Editing a nanobody against a TonB C-terminal domain

The target was a Mucilaginibacter psychrotolerans protein containing a TonB C-terminal domain. The site took in its N-terminal helix, a long loop and the strand that follows.

Target sequence: MDFLRNNIKYPQGARESGIQGTVFLTFVIEPDGKLSNIKVLRGIGGGCDEEAIRIISLMPPWKPGKQFGKPVRVQFNLPIRFLLQG

Starting nanobody sequence: QVQLVESGGGLVQAGGSLRLSCAASGATSSLAIMTWFRQAPGKEREFVAAVLVRLGGTTYLPSVKGRFTISRDNAKNTVYLQMSSLKPEDTAVYYCGGLKGLSTLPVDDVDYWGQGTQVTVSS

Backbone model:
Amino acid sequence: MDFLRNNIKYPQGARESGIQGTVFLTFVIEPDGKLSNIKVLRGIGGGCDEEAIRIISLMPPWKPGKQFGKPVRVQFNLPIRFLLQG
Amino acid sequence: QVQLVESGGGLVQAGGSLRLSCAASGATSSLAIMTWFRQAPGKEREFVAAVLVRLGGTTYLPSVKGRFTISRDNAKNTVYLQMSSLKPEDTAVYYCGGLKGLSTLPVDDVDYWGQGTQVTVSS
Repeated sequence: MDFLRNNIKYPQGARESGIQGTVFLTFVIEPDGKLSNIKVLRGIGGGCDEEAIRIISLMPPWKPGKQFGKPVRVQFNLPIRFLLQG
Repeated sequence: QVQLVESGGGLVQAGGSLRLSCAASGATSSLAIMTWFRQAPGKEREFVAAVLVRLGGTTYLPSVKGRFTISRDNAKNTVYLQMSSLKPEDTAVYYCGGLKGLSTLPVDDVDYWGQGTQVTVSS
């Protein structure tokens, strides 16, 4: 089942104001598999940017990768869509 | 069991473009990440790009960022690598990879590999 669909809480103010769109986030997976350096690259406001950050913080831990026997660090860009269903 | 089949490779002049495809079949609902790696003769297989299957997030090798775009077609279980502004140093066999779990994408974490497709960039 889609993690985002099951956990996203559309902010009431954004819903009432008709705010929708895509929040673009970046985050880093640290050598131990934990998320860090979560930033909003491009937001839409209305509380959606904060909700996007909350959702990312709920992801299960990532498995650290190994390169030559040591874990590696990687940066991801992630769009999160906020769409009103009418 | 997941099978991955790459296509779209070929010979192209520097500055040109190619689109690689990777069709996944079998137990594809188990995939968390799809990725592209490449291997030039005499070199180790190196990471190129990855996409988080359900979340849509992406990451790229720094030297291809801005020139290559990874994308997916959920309906067809297919991942693409759109390559533009190609350089002779992009010449390699390109491999599609699939991972069952979330990972920082070292080569040893890839659970499934395709057979590879050759990309040759001439000057």

Every structure here was predicted, and every verdict on binding rests on computed assessments of those interfaces, not on measurement. Numbering runs sequentially along each chain, without an antibody scheme.

At the start, the binder's CDR2 ran along the target strand, with T58 making a backbone hydrogen bond to target N77. CDR3 lay against the target loop around W62 and K63, and framework E44 rested on target F68. Each mutant was made from the best design so far, the incumbent, and compared with it.

The first mutant was P106F, replacing a CDR3 proline that lay against target G65 and K66. It left the binder weaker in prediction, with no dependable pose. A phenyl ring may have been too bulky so close to the target loop.

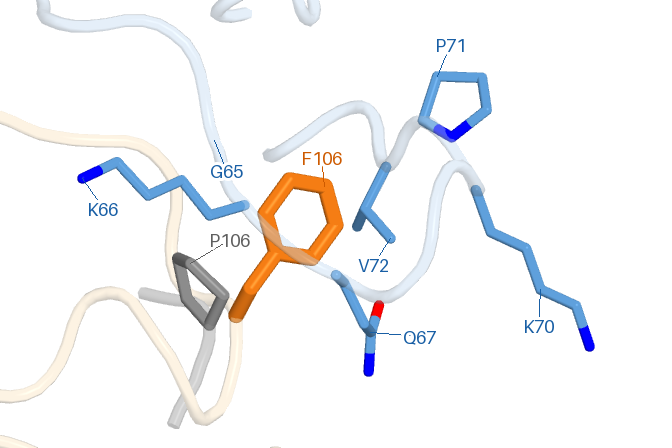
P106F near target G65, K66 and Q67, with the old side chain gray, the new one orange and target residues blue. Only one of the repeated predictions is pictured each time, with dashes for its possible hydrogen bonds; the description keeps to bonds found in a majority of the models.

S103F replaced a CDR3 serine that only grazed target W62 and K63. It was a large predicted loss for binding. No convincing complex emerged, perhaps because CDR3, as it then sat, had no room for the ring.

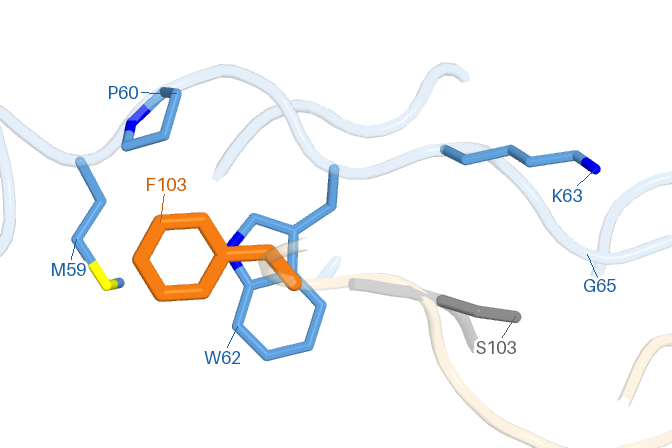
S103F laid onto the earlier pose, near target M59, P60, W62 and K63.

Next came L102I in CDR3, where the leucine leaned on target W62 and shared a backbone hydrogen bond with K63. Carrying it, the binder was probably much weaker than the incumbent. Its placement became uncertain. Isoleucine is just as greasy but branches nearer the backbone, so shape seemed to matter here.

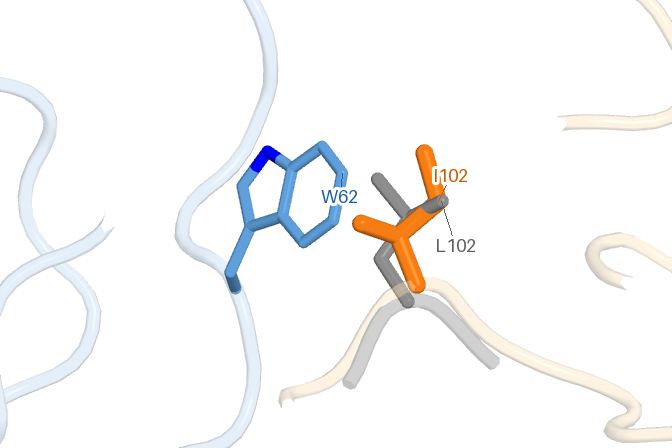
L102I laid onto the earlier pose, beside target W62.

L55N changed a CDR2 leucine nestled among target L4, M59 and L78. The prediction classed it as strongly affinity-reducing. There was no reliable pose to inspect, but a polar amide would likely give up water for little return among those nonpolar side chains.

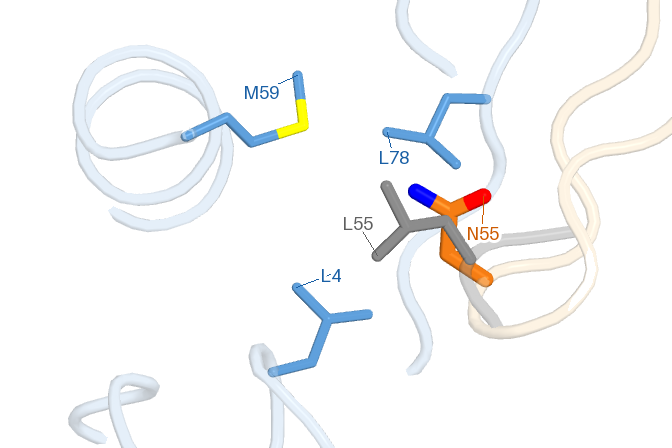
L55N laid onto the earlier pose, near target L4, M59 and L78.

P106S returned to the proline against target G65 and K66. Its computed effect on binding was neutral, and the incumbent stayed. The serine just brushed K66. Binder D109 traded its salt bridge with target K63 for contact with K66, including a backbone hydrogen bond, and binder T104 lost target I29. These changes may have roughly cancelled.

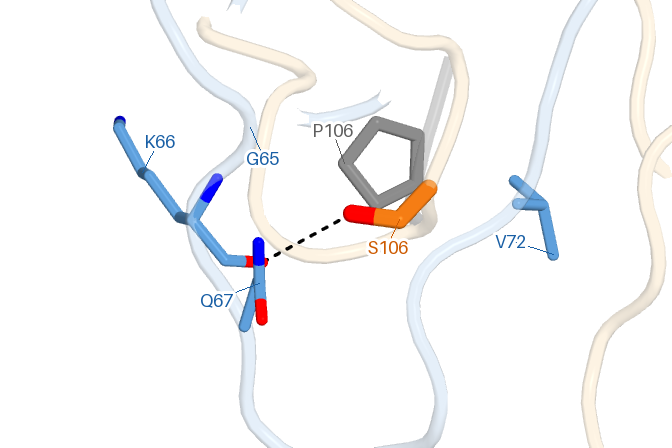
P106S near target G65, K66, Q67 and V72.

D109S removed the CDR3 aspartate that lay against target K63 and formed that salt bridge. It left the binder weaker in prediction, without a trustworthy pose. A short, neutral serine presumably made a poor partner for this lysine-bearing loop.

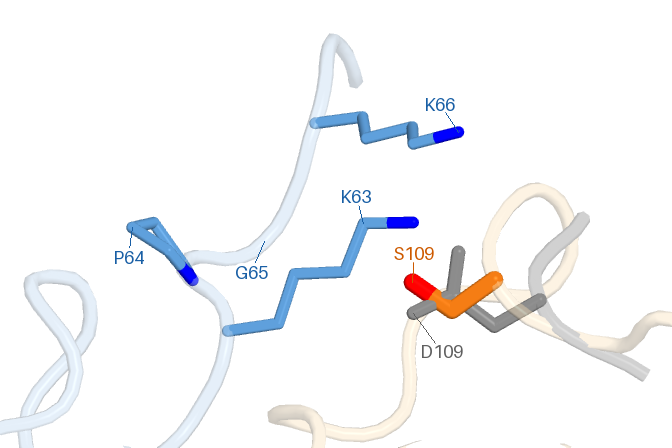
D109S near target K63, P64, G65 and K66.

L55M revisited the CDR2 leucine among target L4, M59 and L78. It was a predicted gain for binding and became the incumbent. The methionine kept M59 and reached target F3 in place of the two leucines. Given the asparagine result, this patch seemed to want a nonpolar side chain, and a longer, flexible one may have fitted it better.

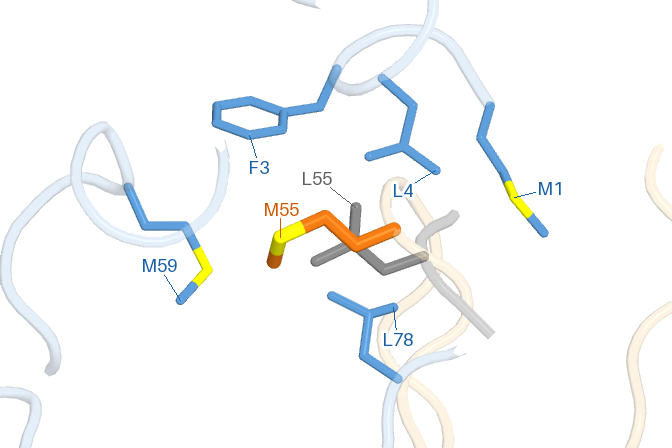
L55M near target F3, L4, M59 and L78.

The next mutant combined L52I and V107P. In CDR2, L52 sat on target W62 and F76, while in CDR3, V107 skimmed target Q67. Carrying both, the binder was probably no different from the incumbent, which was retained. Isoleucine kept both aromatic partners and proline made no lasting contact. Binder R54 gained a salt bridge to target D2, and binder M55 reached target L78, to no evident net benefit.

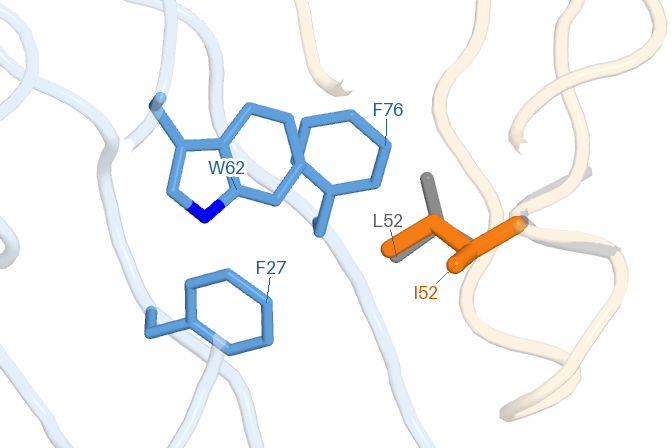
L52I near target F27, W62 and F76.

S103F was then tried with M55 in place, the serine still only grazing target W62 and K63. It was classed as strongly affinity-reducing in prediction, again without a credible pose. The CDR2 methionine had apparently done nothing to accommodate the ring.

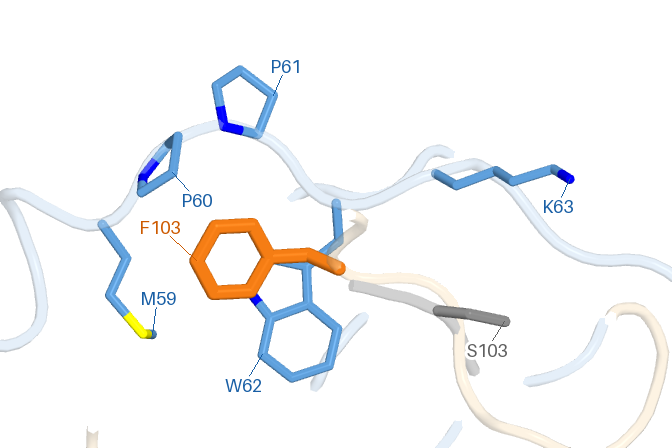
S103F laid onto the earlier pose, near target M59, P60, W62 and K63.

T104I and P106S came together in CDR3, where the threonine touched target I29, V72 and V74 and the proline now touched Q67. Their computed effect on binding was neutral, and neither was kept. Isoleucine lay on target W62, V74 and F76, and serine brushed K66. Binder I33, S103 and L105 gained contacts, while D109 lost its packing on target K63. The interface seemed rearranged more than improved.

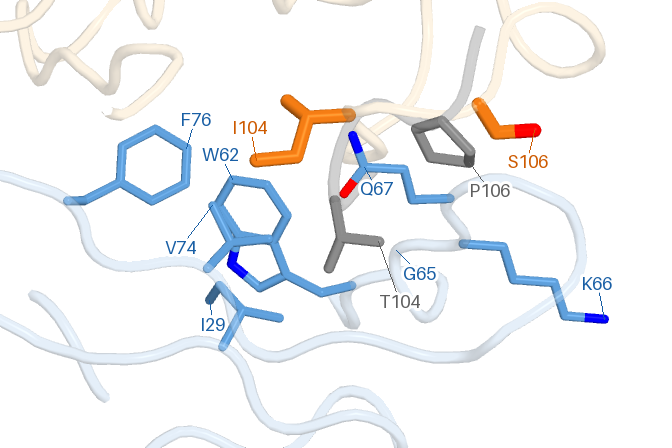
T104I and P106S near target I29, W62, K66, V74 and F76.

Another CDR3 pair was G101R with S103F. The glycine had no consistent target contact, and the serine lightly touched target W62 and K63. The pair left the binder far stronger in prediction, and this became the incumbent. The pose shifted. F103 settled against target F3, M59, P60 and W62 and took over the backbone hydrogen bond to K63 from binder L102, which also left W62. Binder M55 lost target M59 and gained L78.

The ring looked well suited to that nonpolar cluster, yet S103F alone had fared badly twice. R101 sat near the like charge of target K63, so its own contacts explained no benefit. Replacing the glycine may have reshaped CDR3 so that the ring could fit, but G101R was never tested alone, and the credit belonged to the pair.

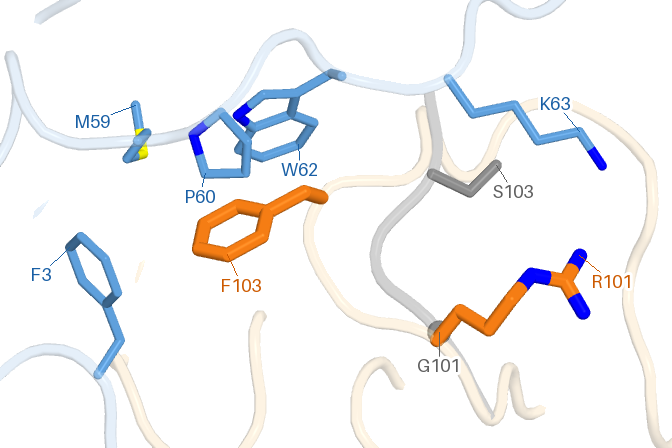
G101R and S103F near target F3, M59, P60, W62 and K63, with the old binder laid onto the new pose.

R54G and G57A were made together in CDR2. The arginine rested on target M1, and the glycine skimmed the target strand from F76 to P79. They were a large predicted loss for binding, and no firm pose remained. Losing the M1 contact, crowding the strand, or both could have been responsible.

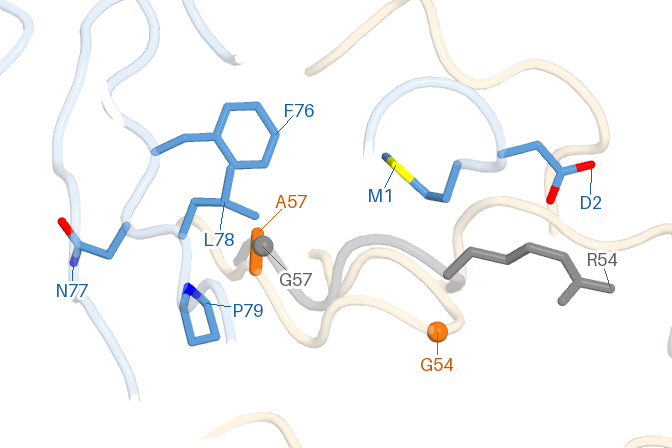
R54G and G57A near target M1, D2 and F76 to P79.

L102N changed a leucine that by now had no persistent contact with the target. Carrying it, the binder was probably much weaker than the incumbent. The asparagine grazed target M1. Binder M55 regained target M59 and binder K65 hydrogen-bonded to target Q75, but binder F103, T104 and L105 lost their packing on target M59, K63 and I29, respectively. Taken with L102I, this suggested that the leucine helped shape CDR3.

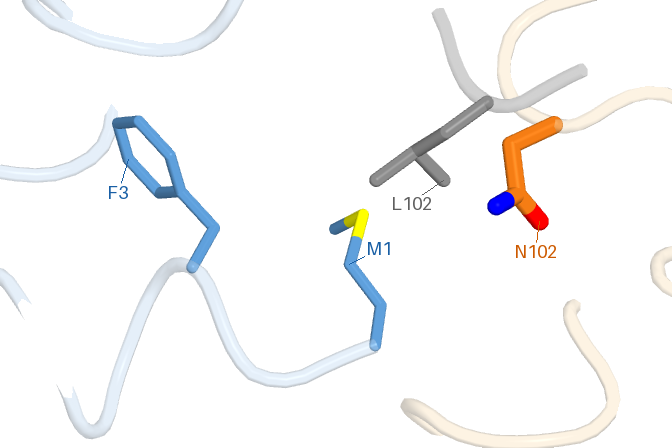
L102N near target M1 and F3.

G57M was paired with V107I. The glycine lay lightly along target F76 to P79, and the valine now pressed on target G65, K66, Q67 and V72. The prediction classed this mutant as strongly affinity-reducing, with no settled pose. Both edits added bulk close to the target, so either might have crowded it.

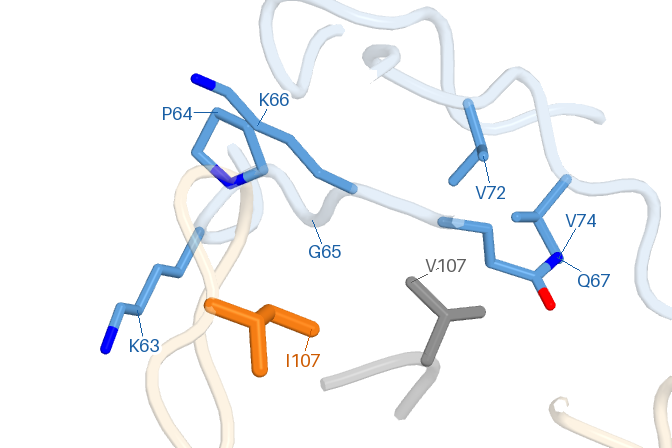
V107I laid onto the earlier pose, near target G65, K66, Q67 and V72.

G57R then changed that strand-facing glycine alone. Its computed effect on binding was very unfavorable, and the binder could not be placed with confidence. All three mutants that gave this position a side chain had fared badly, though only this one isolated it. Glycine probably allowed a close approach to the strand, or a backbone conformation that other residues resist.

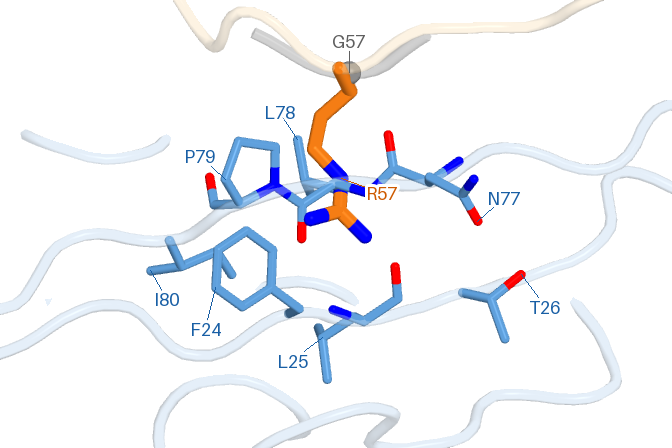
G57R laid onto the earlier pose, near target F24, T26, N77 and P79.

P106S was tried in the shifted pose, where the proline made only glancing contact with target F76. It left the binder stronger in prediction and was kept. The serine lay against target K63. In the binder's framework, F47 gained contact with target G65 and a backbone hydrogen bond to K66, and E46 reached Q67. Both E44 and E46 let go of target F68, and binder L105 lost target I29. A small, less constrained residue may have let the framework settle against the target loop, a benefit not seen in the earlier pose.

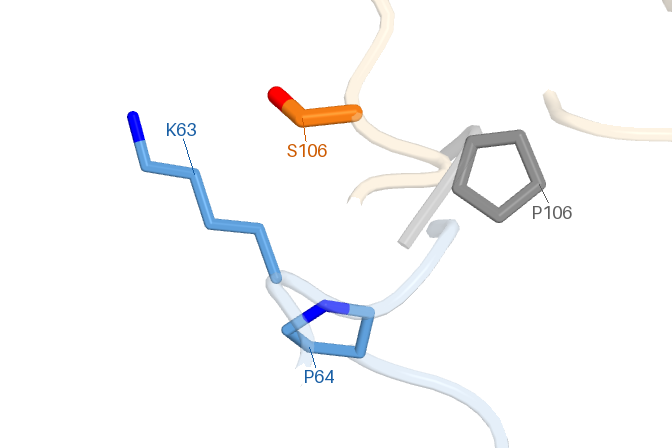
P106S near target K63 and P64, with the old binder laid onto the new pose.

That mutant was the best overall, carrying L55M, G101R, S103F and P106S. It had a confidently modelled interface and was predicted to bind far better than the starting design.

Final sequence: QVQLVESGGGLVQAGGSLRLSCAASGATSSLAIMTWFRQAPGKEREFVAAVLVRMGGTTYLPSVKGRFTISRDNAKNTVYLQMSSLKPEDTAVYYCGGLKRLFTLSVDDVDYWGQGTQVTVSS

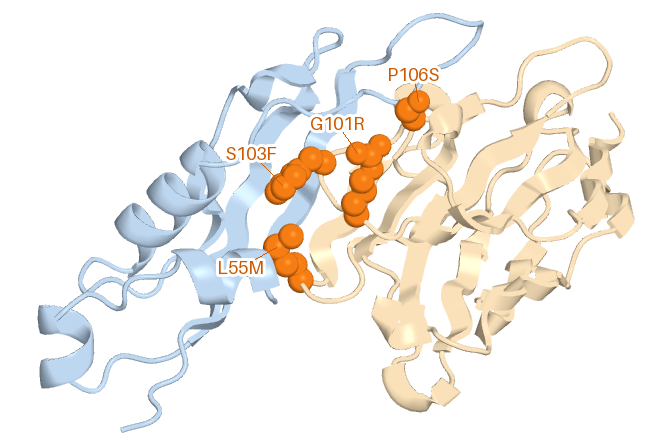
The final complex, with the target pale blue, the binder pale orange and side chains that differ from the start as orange spheres.

For this target, the predictions favored nonpolar side chains on the hydrophobic surface and backbone hydrogen bonds along the strand and loop. In the binder's CDR2, that meant methionine at 55 against target L4 and L78, leucine or probably isoleucine at 52 on target F76, and T58 and T59 bonding to the target backbone at N77 and Q75. In CDR3, it meant phenylalanine at 103 against target F3, M59, P60 and W62, accompanied by R101, with L105 on target W62 and F76. Target K63 was the hub, taking backbone bonds from binder F103 and L105, contact from a small serine at 106, and a salt bridge from the acidic D109.

The predictions argued against a polar residue at binder position 55, a side chain at 57, bulk at 106, removing the charge at 109, replacing L102, and introducing F103 without its partner edit.